Designing a nanobody against holo-ACP synthase

The nanobody covers a surface of holo-ACP synthase, from Mycoplasmatota, made of helices, strands and nearby loops, with both hydrophobic and polar side chains. All structures and binding outcomes here come from computation, not measurement.

Target: MIGIDITKLSRFKNKTDAFLKKVLHPNELVLYNQLNNDEKIKFLATRWVIKEAIFKANNQKSSFSKLNIVKNKLKYWLIDNNEIIDHRFQISTSNDGDFVVAVVYLIDRR

Starting nanobody: QVQLVESGGGLVQAGGSLRLSCAASGSIAGIDYLGWYRQAPGKQRELVAAIISEDKTAYADSVKGRFTLSRDNAKNTVYLQMNSLKPEDTAVYYCNVVEEEAYWGQGTQVTVSS

Co-folded model of the target and the binder:
């Protein structure tokens, strides 16, 4: 199962606290709050587009604030409720100018 | 595979200080995501402090100004300096590193008495 989504960074300028709490997991919000304004925009846009791609790949209703995405180096990982990486979700992103794209490959291993 | 060993926990009175250490069995120099979590009885494990990239550090609001995260790549060690401790800080503290797997230590107990 594959999900893809694209968005503009500029759409994520000046978002409200209510929007942030709907999109970001509590652990993501801790990281977000330490970033400068340009980093905040990119962080939020990237997390949003990944979560849209996860939804498209998984076809399951899930609150975005329940999805915890962690970045290490150039790779993104979904952390599950047991605090381990959910390797069923392979995540890749790219950005160019004002655009960021995410692709999610859901490995159907049951 | 990385093994993580926490130390420095203990019993301390409110207002006191502790320094937690997390020794890694391998190099942490190239790792962008590492930090400290805590879990109080009956609660979910929560992020306390994390390095998020190139020595940028995030703190939970409940610990800002009291806790300081640092690392020593030469010693493969991550530290959490905890000052002005409160009873609400009582928890098991876990060191965490994320690469292709999420690695956790066994935890170190911090107990803050009133």
């Amino acid at each position: 199962m594959i999900g893809i989504d694209i968005t503009k960074l500029s759409r994520f300028k000046n978002k409200t606290d209510a929007f942030l709490k709907k999109v970001l997991h509590p652990n993501e919000l801790v990281l977000y709050n330490q970033l400068n304004n340009d980093e905040k925009i990119k962080f939020l846009a990237t997390r949003w587009v990944i979560k849209e791609a996860i939804f498209k790949a998984n076809n399951q209703k899930s609150s975005f604030s329940k999805l915890n995405i962690v970045k290490n180096k150039l790779k993104y990982w979904l952390i599950d409720n047991n605090e381990i990486i959910d390797h069923r979700f392979q995540i890749s992103t790219s950005n160019d100018g004002d655009f960021v794209v995410a692709v999610v490959y859901l490995i159907d291993r049951r | 595979q990385v093994q993580l060993v926490e130390s420095g926990g203990g019993l301390v009175q409110a207002g006191g200080s502790l320094r937690l250490s997390c020794a890694a069995s391998g190099s942490i120099a190239g790792i962008d995501y590492l930090g400290w979590y805590r879990q109080a009885p009956g609660k979910q494990r929560e992020l306390v402090a994390a390095i998020i990239s190139e020595d940028k550090t995030a703190y939970a609001d409940s610990v800002k100004g009291r806790f300081t995260l640092s690392r020593d790549n030469a010693k493969n060690t991550v530290y959490l300096q905890m000052n002005s401790l409160k009873p609400e800080d009582t928890a098991v503290y876990y060191c965490n590193v994320v690469e292709e797997e999420a690695y956790w230590g066994q935890g170190t107990q911090v107990t803050v008495s009133s």

Residues are numbered sequentially along each chain, not by an antibody scheme. Mutations are always in the binder, and each variant is made from, and compared with, the best design so far.

1. Q: The binder's Glu101, in CDR3, hydrogen-bonds to and packs against the target's His87. What does E101A do to the interaction? A: It is predicted to loosen it. No reliable pose emerges, plausibly because alanine can neither reach the histidine nor hydrogen-bond through its side chain.

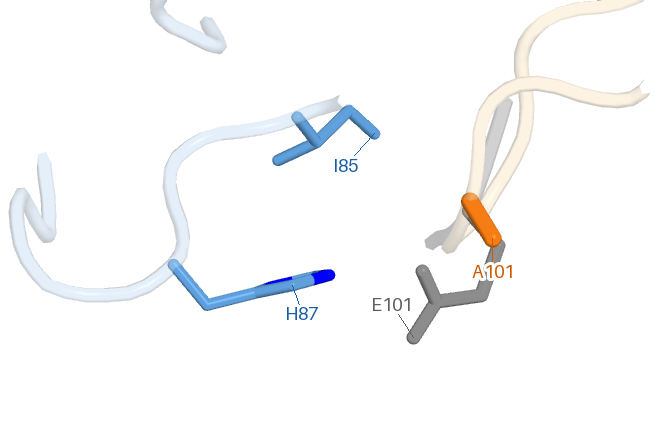
E101A near target Ile85 and His87, with the old side chain gray, the new one orange and target residues blue. In every panel, a dashed line is a polar contact in that particular model; a bond that most other predictions lack is treated as absent in the text.

2. Q: Tyr33, in CDR1, rests on target Val70, and its backbone hydrogen-bonds to Asn72. Would Y33G be an upgrade? A: No, a predicted downgrade, with no dependable placement. Glycine removes the side chain and may leave the loop too flexible.

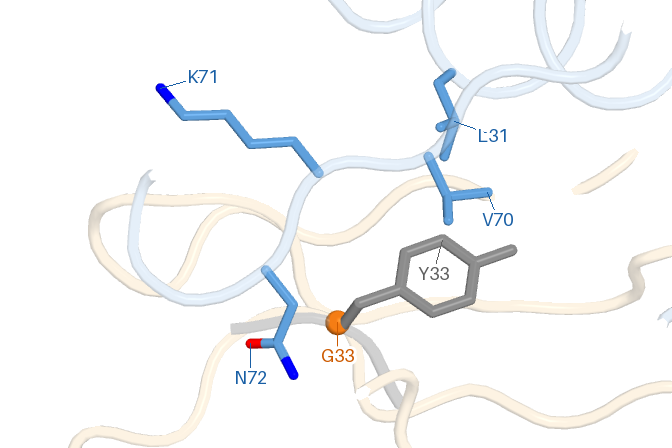
Y33G beside target Val70, Lys71 and Asn72.

3. Q: Returning to Glu101 and its target partner His87, does E101R increase binding, decrease it or leave it unchanged? A: Predicted binding decreases, and the pose is uncertain. Arginine is long and polar, but probably cannot replace a carboxylate as a hydrogen-bond acceptor.

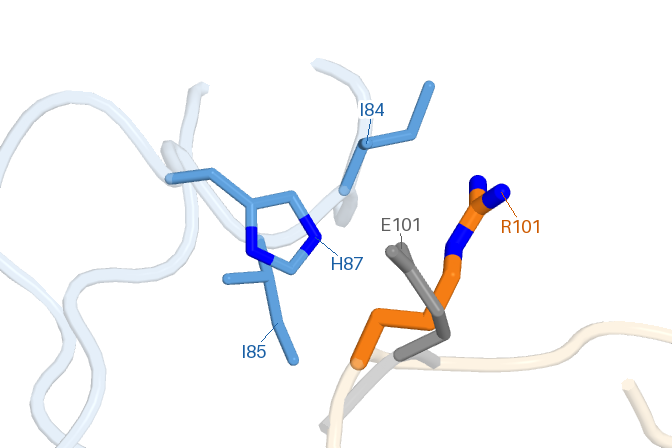
E101R beside target Ile84, Ile85 and His87.

4. Q: Gly30 and Ile31 graze target Lys73 and Asn72, respectively. Val98 and Glu100 pack on Val70 and Trp77, and their backbones bond to Asn72 and His87. How does G30Q+I31Q+V98S+E100R compare? A: It is predicted to bind worse, with no convincing pose. Losing valine's hydrophobic packing may matter, but no mutation can be singled out.

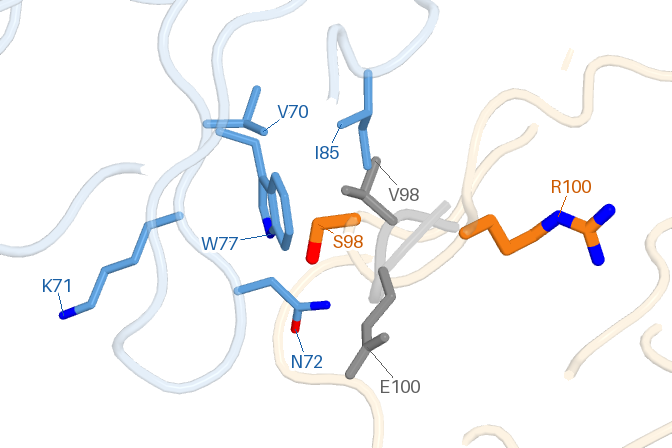
V98S+E100R near target Val70, Asn72 and Trp77.

5. Q: In CDR2, Ile52 packs on target Leu31 and Thr57 brushes Gln34. In CDR3, Glu100 meets Trp77 and His87, while Ala102 skims Glu83, Ile84 and Ile85. How does I52M+T57H+E100G+A102S look? A: Promising: predicted binding improves, and all four are carried forward. Met52 keeps the Leu31 packing, His57 and Gly100 make only light contact, and Ser102 hydrogen-bonds to the backbone of Glu83. The binder's Glu99 trades a backbone bond to Trp77 for a salt bridge with Lys73. These new polar contacts may help, though the credit belongs to the set.

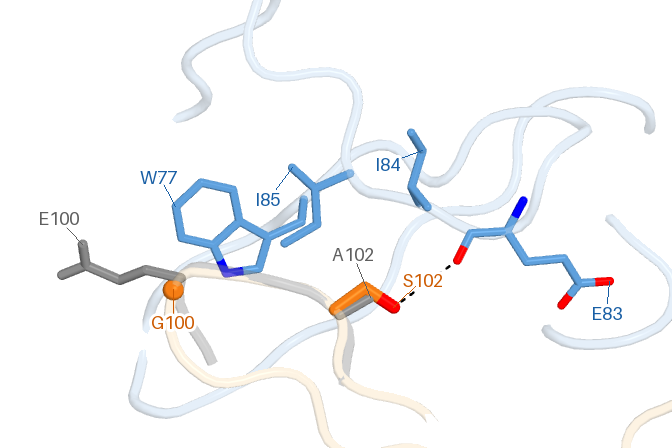
E100G+A102S near target Trp77, Glu83, Ile84 and Ile85.

6. Q: Ile31 of the binder only grazes target Asn72. What does I31T do to the interaction? A: Nothing notable in the prediction, so it is not kept. Threonine hydrogen-bonds to Asn72, but a bond at the surface may do little more than replace one with water.

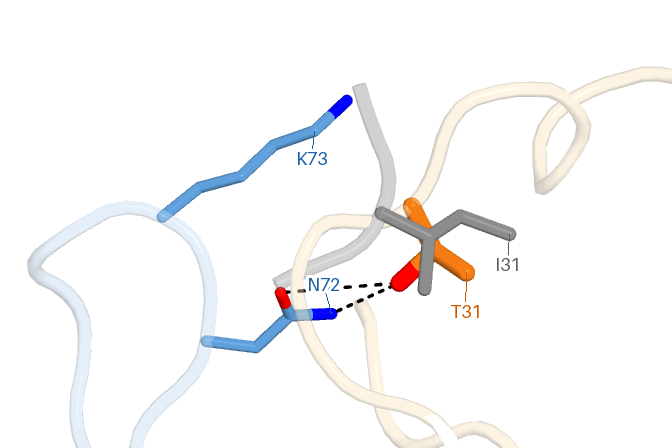
I31T beside target Asn72 and Lys73.

7. Q: Gly100 lies lightly against target Trp77, Ile85 and His87. Would G100S be an upgrade? A: No, more of a wash in the model, and glycine stays. Serine makes the same faint contacts. Glu99 regains its backbone bond to Trp77 but loses the Lys73 salt bridge, changes that may cancel.

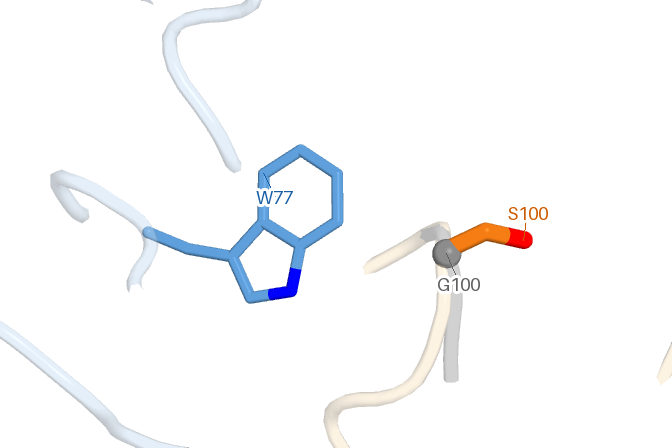
G100S beside target Trp77.

8. Q: Tyr33 now packs on target Leu31 and Val70. Does Y33D raise binding, lower it or leave it alone? A: Predicted binding rises, and Asp33 is kept. It hydrogen-bonds to Asn72, while the binder's Met52 gains packing on Gln34 and Leu35 and Leu47 gains a backbone bond to Asn27, although Asp32 lets go of Lys73. A short polar side chain may let the binder settle closer while offering a bonding group that glycine lacks.

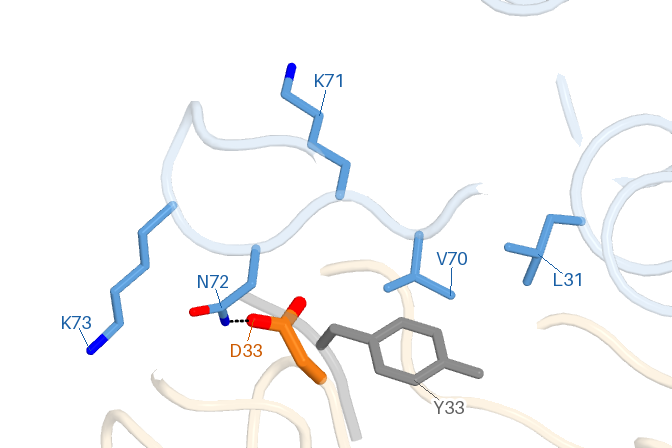
Y33D among target Leu31, Val70, Asn72 and Lys73.

9. Q: Glu101 still bonds to and packs on target His87. How does E101A compare on this updated background? A: It is predicted to bind far worse. Alanine merely brushes Ile85 and the His87 contacts vanish, suggesting that the rest of the interface cannot make up for them.

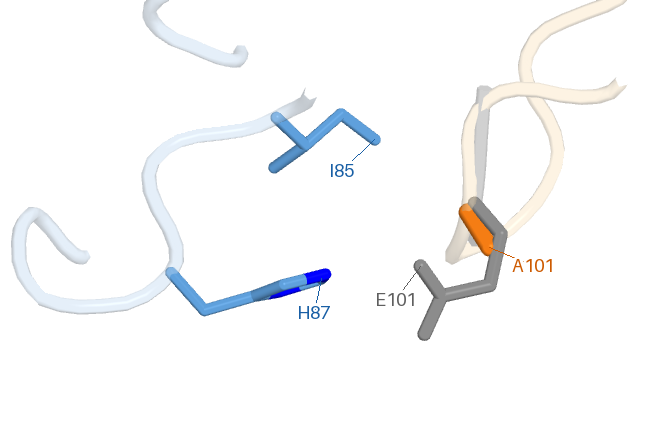
E101A near target Ile85 and His87.

10. Q: Tyr59 skims target Val30, Val98 holds Val70 and Asn72, Gly100 grazes Ile85 and His87, and Glu101 bonds to His87. How does Y59L+V98D+G100A+E101D look? A: Very poor: predicted binding deteriorates sharply, and no trustworthy pose remains. A charge beside Val70 and a shorter reach toward His87 are both plausible causes, but neither is tested alone.

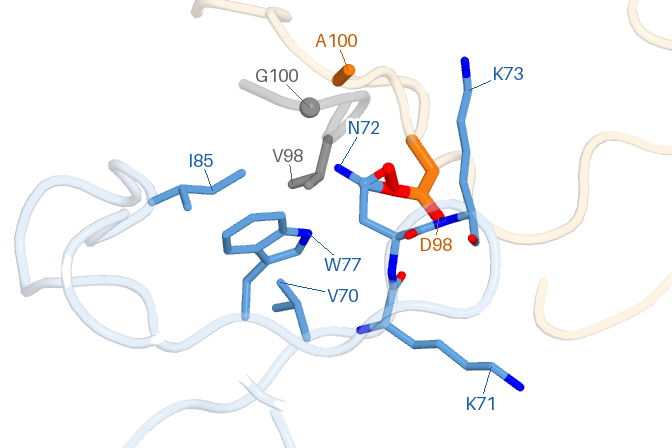
V98D+G100A near target Val70, Asn72, Trp77 and Ile85.

11. Q: Asp33 hydrogen-bonds to target Asn72. What does D33N do to the interaction? A: It is predicted to tighten it greatly, and Asn33 is adopted. The asparagine itself only brushes Val70, Lys71 and Asn72, but neighboring Asp32 now packs on Asn72 and hydrogen-bonds to it and to the backbone of Lys73. Removing one of two adjacent negative charges may free Asp32 to take this position.

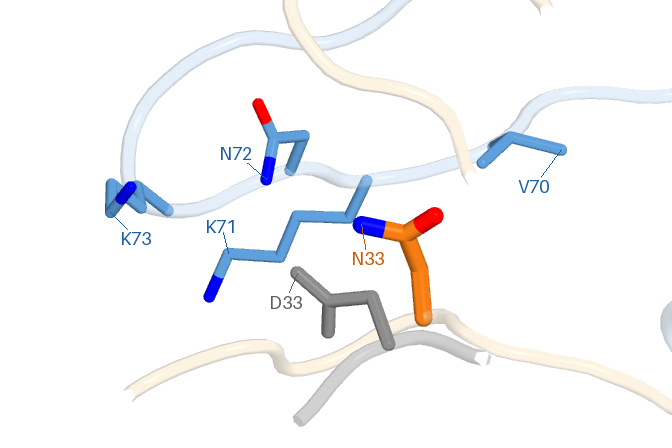
D33N beside target Val70, Lys71, Asn72 and Lys73.

12. Q: Asp32 grips target Asn72 and Lys73, Ala58 packs on Val30, Leu31 and Gln34, Glu99 pairs with Lys73, and Gly100 lightly meets Trp77 and its neighbors. Would D32M+A58F+E99H+G100L be an upgrade? A: No, a large predicted downgrade, without a credible pose. The set removes two acidic partners of the target and enlarges two small residues, so lost bonds and crowding could both contribute.

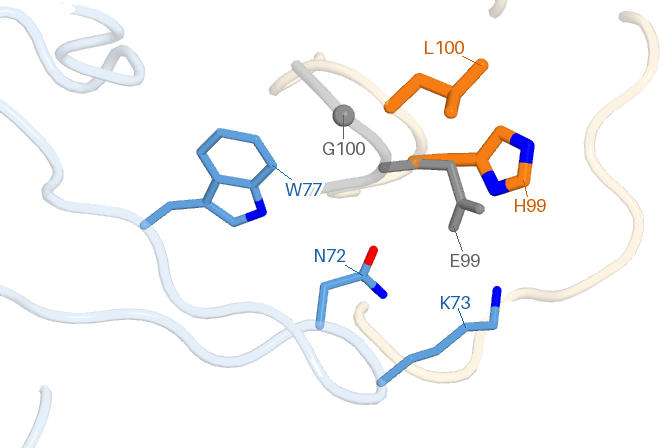
E99H+G100L, overlaid on the earlier design's pose, near target Asn72, Lys73 and Trp77.

13. Q: Val98 packs on target Val70 and Trp77, with a backbone bond to Asn72. Is binding increased, decreased or unchanged by V98Y? A: It is about unchanged in the prediction, so valine stays. Tyrosine packs on Val70, Ile79 and Ile85 and bonds to the backbone of Glu83, while Ser102 shifts its bond from Glu83 to Ile85. With the Asn72 bond and Trp77 packing gone, this looks like an even trade.

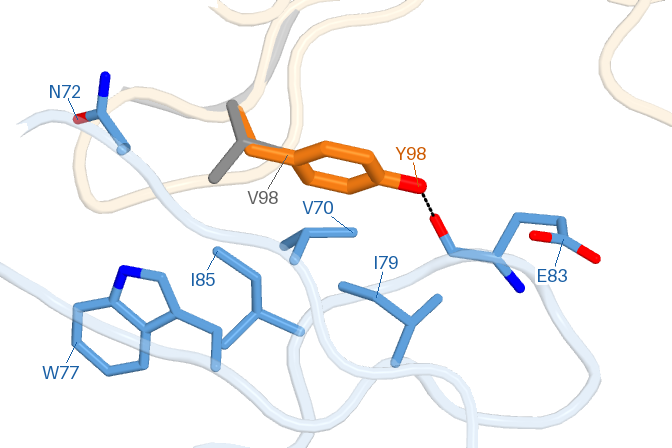
V98Y among target Val70, Trp77, Ile79, Glu83 and Ile85.

14. Q: Tyr59, in CDR2, makes only slight contact with target Val30. Following Y59F, how does the binder compare? A: It is predicted to bind worse. Phenylalanine touches Val30 just as lightly, yet the binder's Asp32 loses its hold on Asn72. The local contacts do not explain why removing this hydroxyl matters.

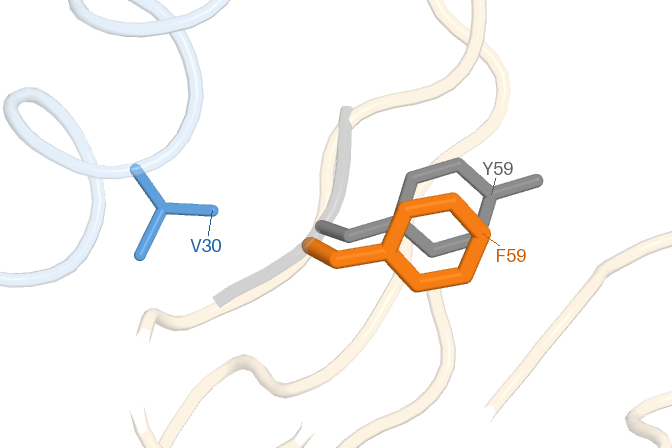
Y59F beside target Val30.

15. Q: Asp32 bonds to target Asn72 and Lys73, Ala50 and Tyr59 brush Leu31 and Val30, and Val98 packs on Val70 and Trp77. How does D32L+A50S+Y59F+V98L look? A: Very poor, with a steep fall in predicted binding. Leu98 still reaches Val70 and Asn72, and Ser50 and Phe59 remain marginal, but Leu32 makes no lasting contact. Losing the aspartate's bonds is a likely contributor, though Y59F is already unfavorable alone.

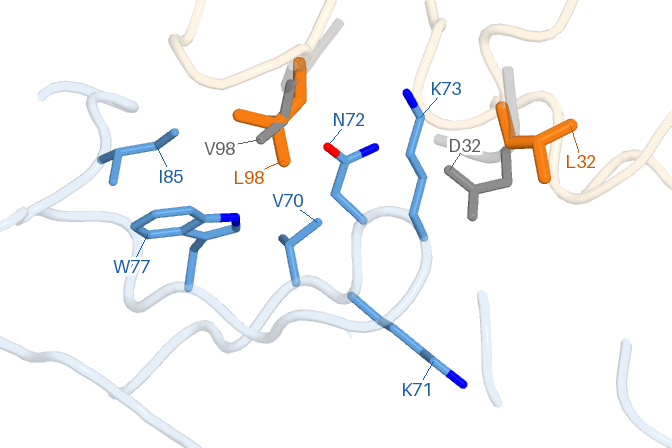
V98L+D32L near target Val70, Asn72, Lys73 and Trp77.

16. Q: Ala50, in CDR2, just reaches target Leu31. What does A50N do to the interaction? A: Nothing notable; the predicted interaction holds, and alanine stays. Asn50 packs on Leu31 and new hydrogen bonds form to Lys71 and Asn72, but Val98 leaves Trp77. A polar amide against leucine may offer little.

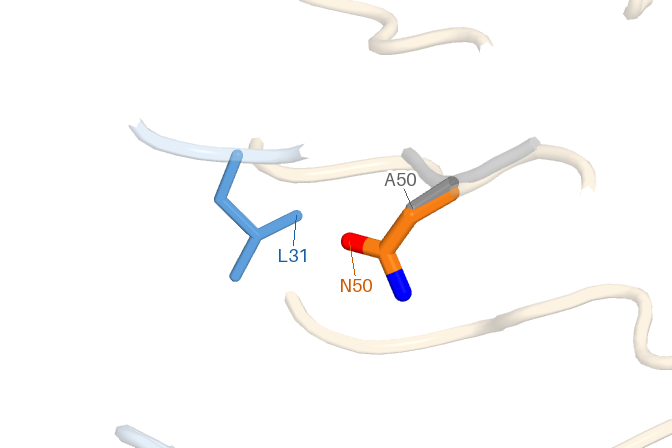
A50N beside target Leu31.

The best design overall is variant 11, which carries Y33N+I52M+T57H+E100G+A102S relative to the start. It is predicted to bind far better than the starting nanobody, with a confidently modelled interface.

Final nanobody: QVQLVESGGGLVQAGGSLRLSCAASGSIAGIDNLGWYRQAPGKQRELVAAIMSEDKHAYADSVKGRFTLSRDNAKNTVYLQMNSLKPEDTAVYYCNVVEGESYWGQGTQVTVSS

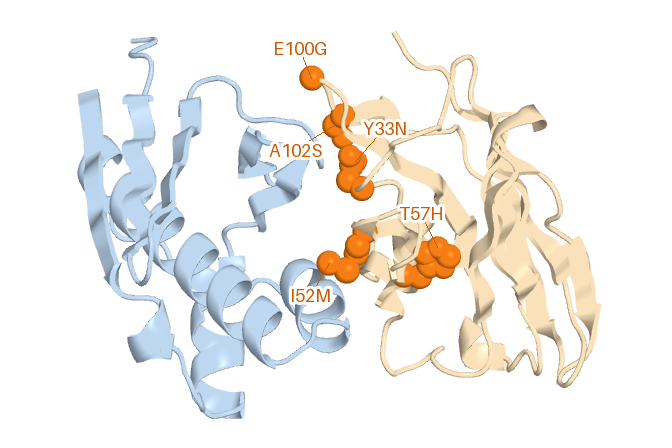
The final complex, with the target pale blue, the binder pale orange and side chains that differ from the start as orange spheres.

The predictions favor a binder with well-placed acidic side chains: Glu101 against the target's His87, Asp32 at Asn72 and the Lys73 backbone, and Glu99 paired with Lys73. Glu101 has the most direct support. Beside Asp32, position 33 does best with a small, neutral, polar asparagine.

On the target's helical side, the favored design lays Leu47, Met52 and a small Ala58 over Val30, Leu31 and Leu35, while Lys56 forms a salt bridge with Glu39. Position 98 suits a side chain that can pack on Val70, whether valine or tyrosine. Glycine or serine serves at 100, and Ser102 and Trp104 hydrogen-bond to the backbone of the target's Glu83.

The predictions argue against replacing Glu101, putting glycine at 33 or removing the hydroxyl of Tyr59. Hydrophobic residues at 32 and small polar ones at 98 are also suspect, though they appear only in combinations. Extra contacts often just displace others, with no predicted gain in binding.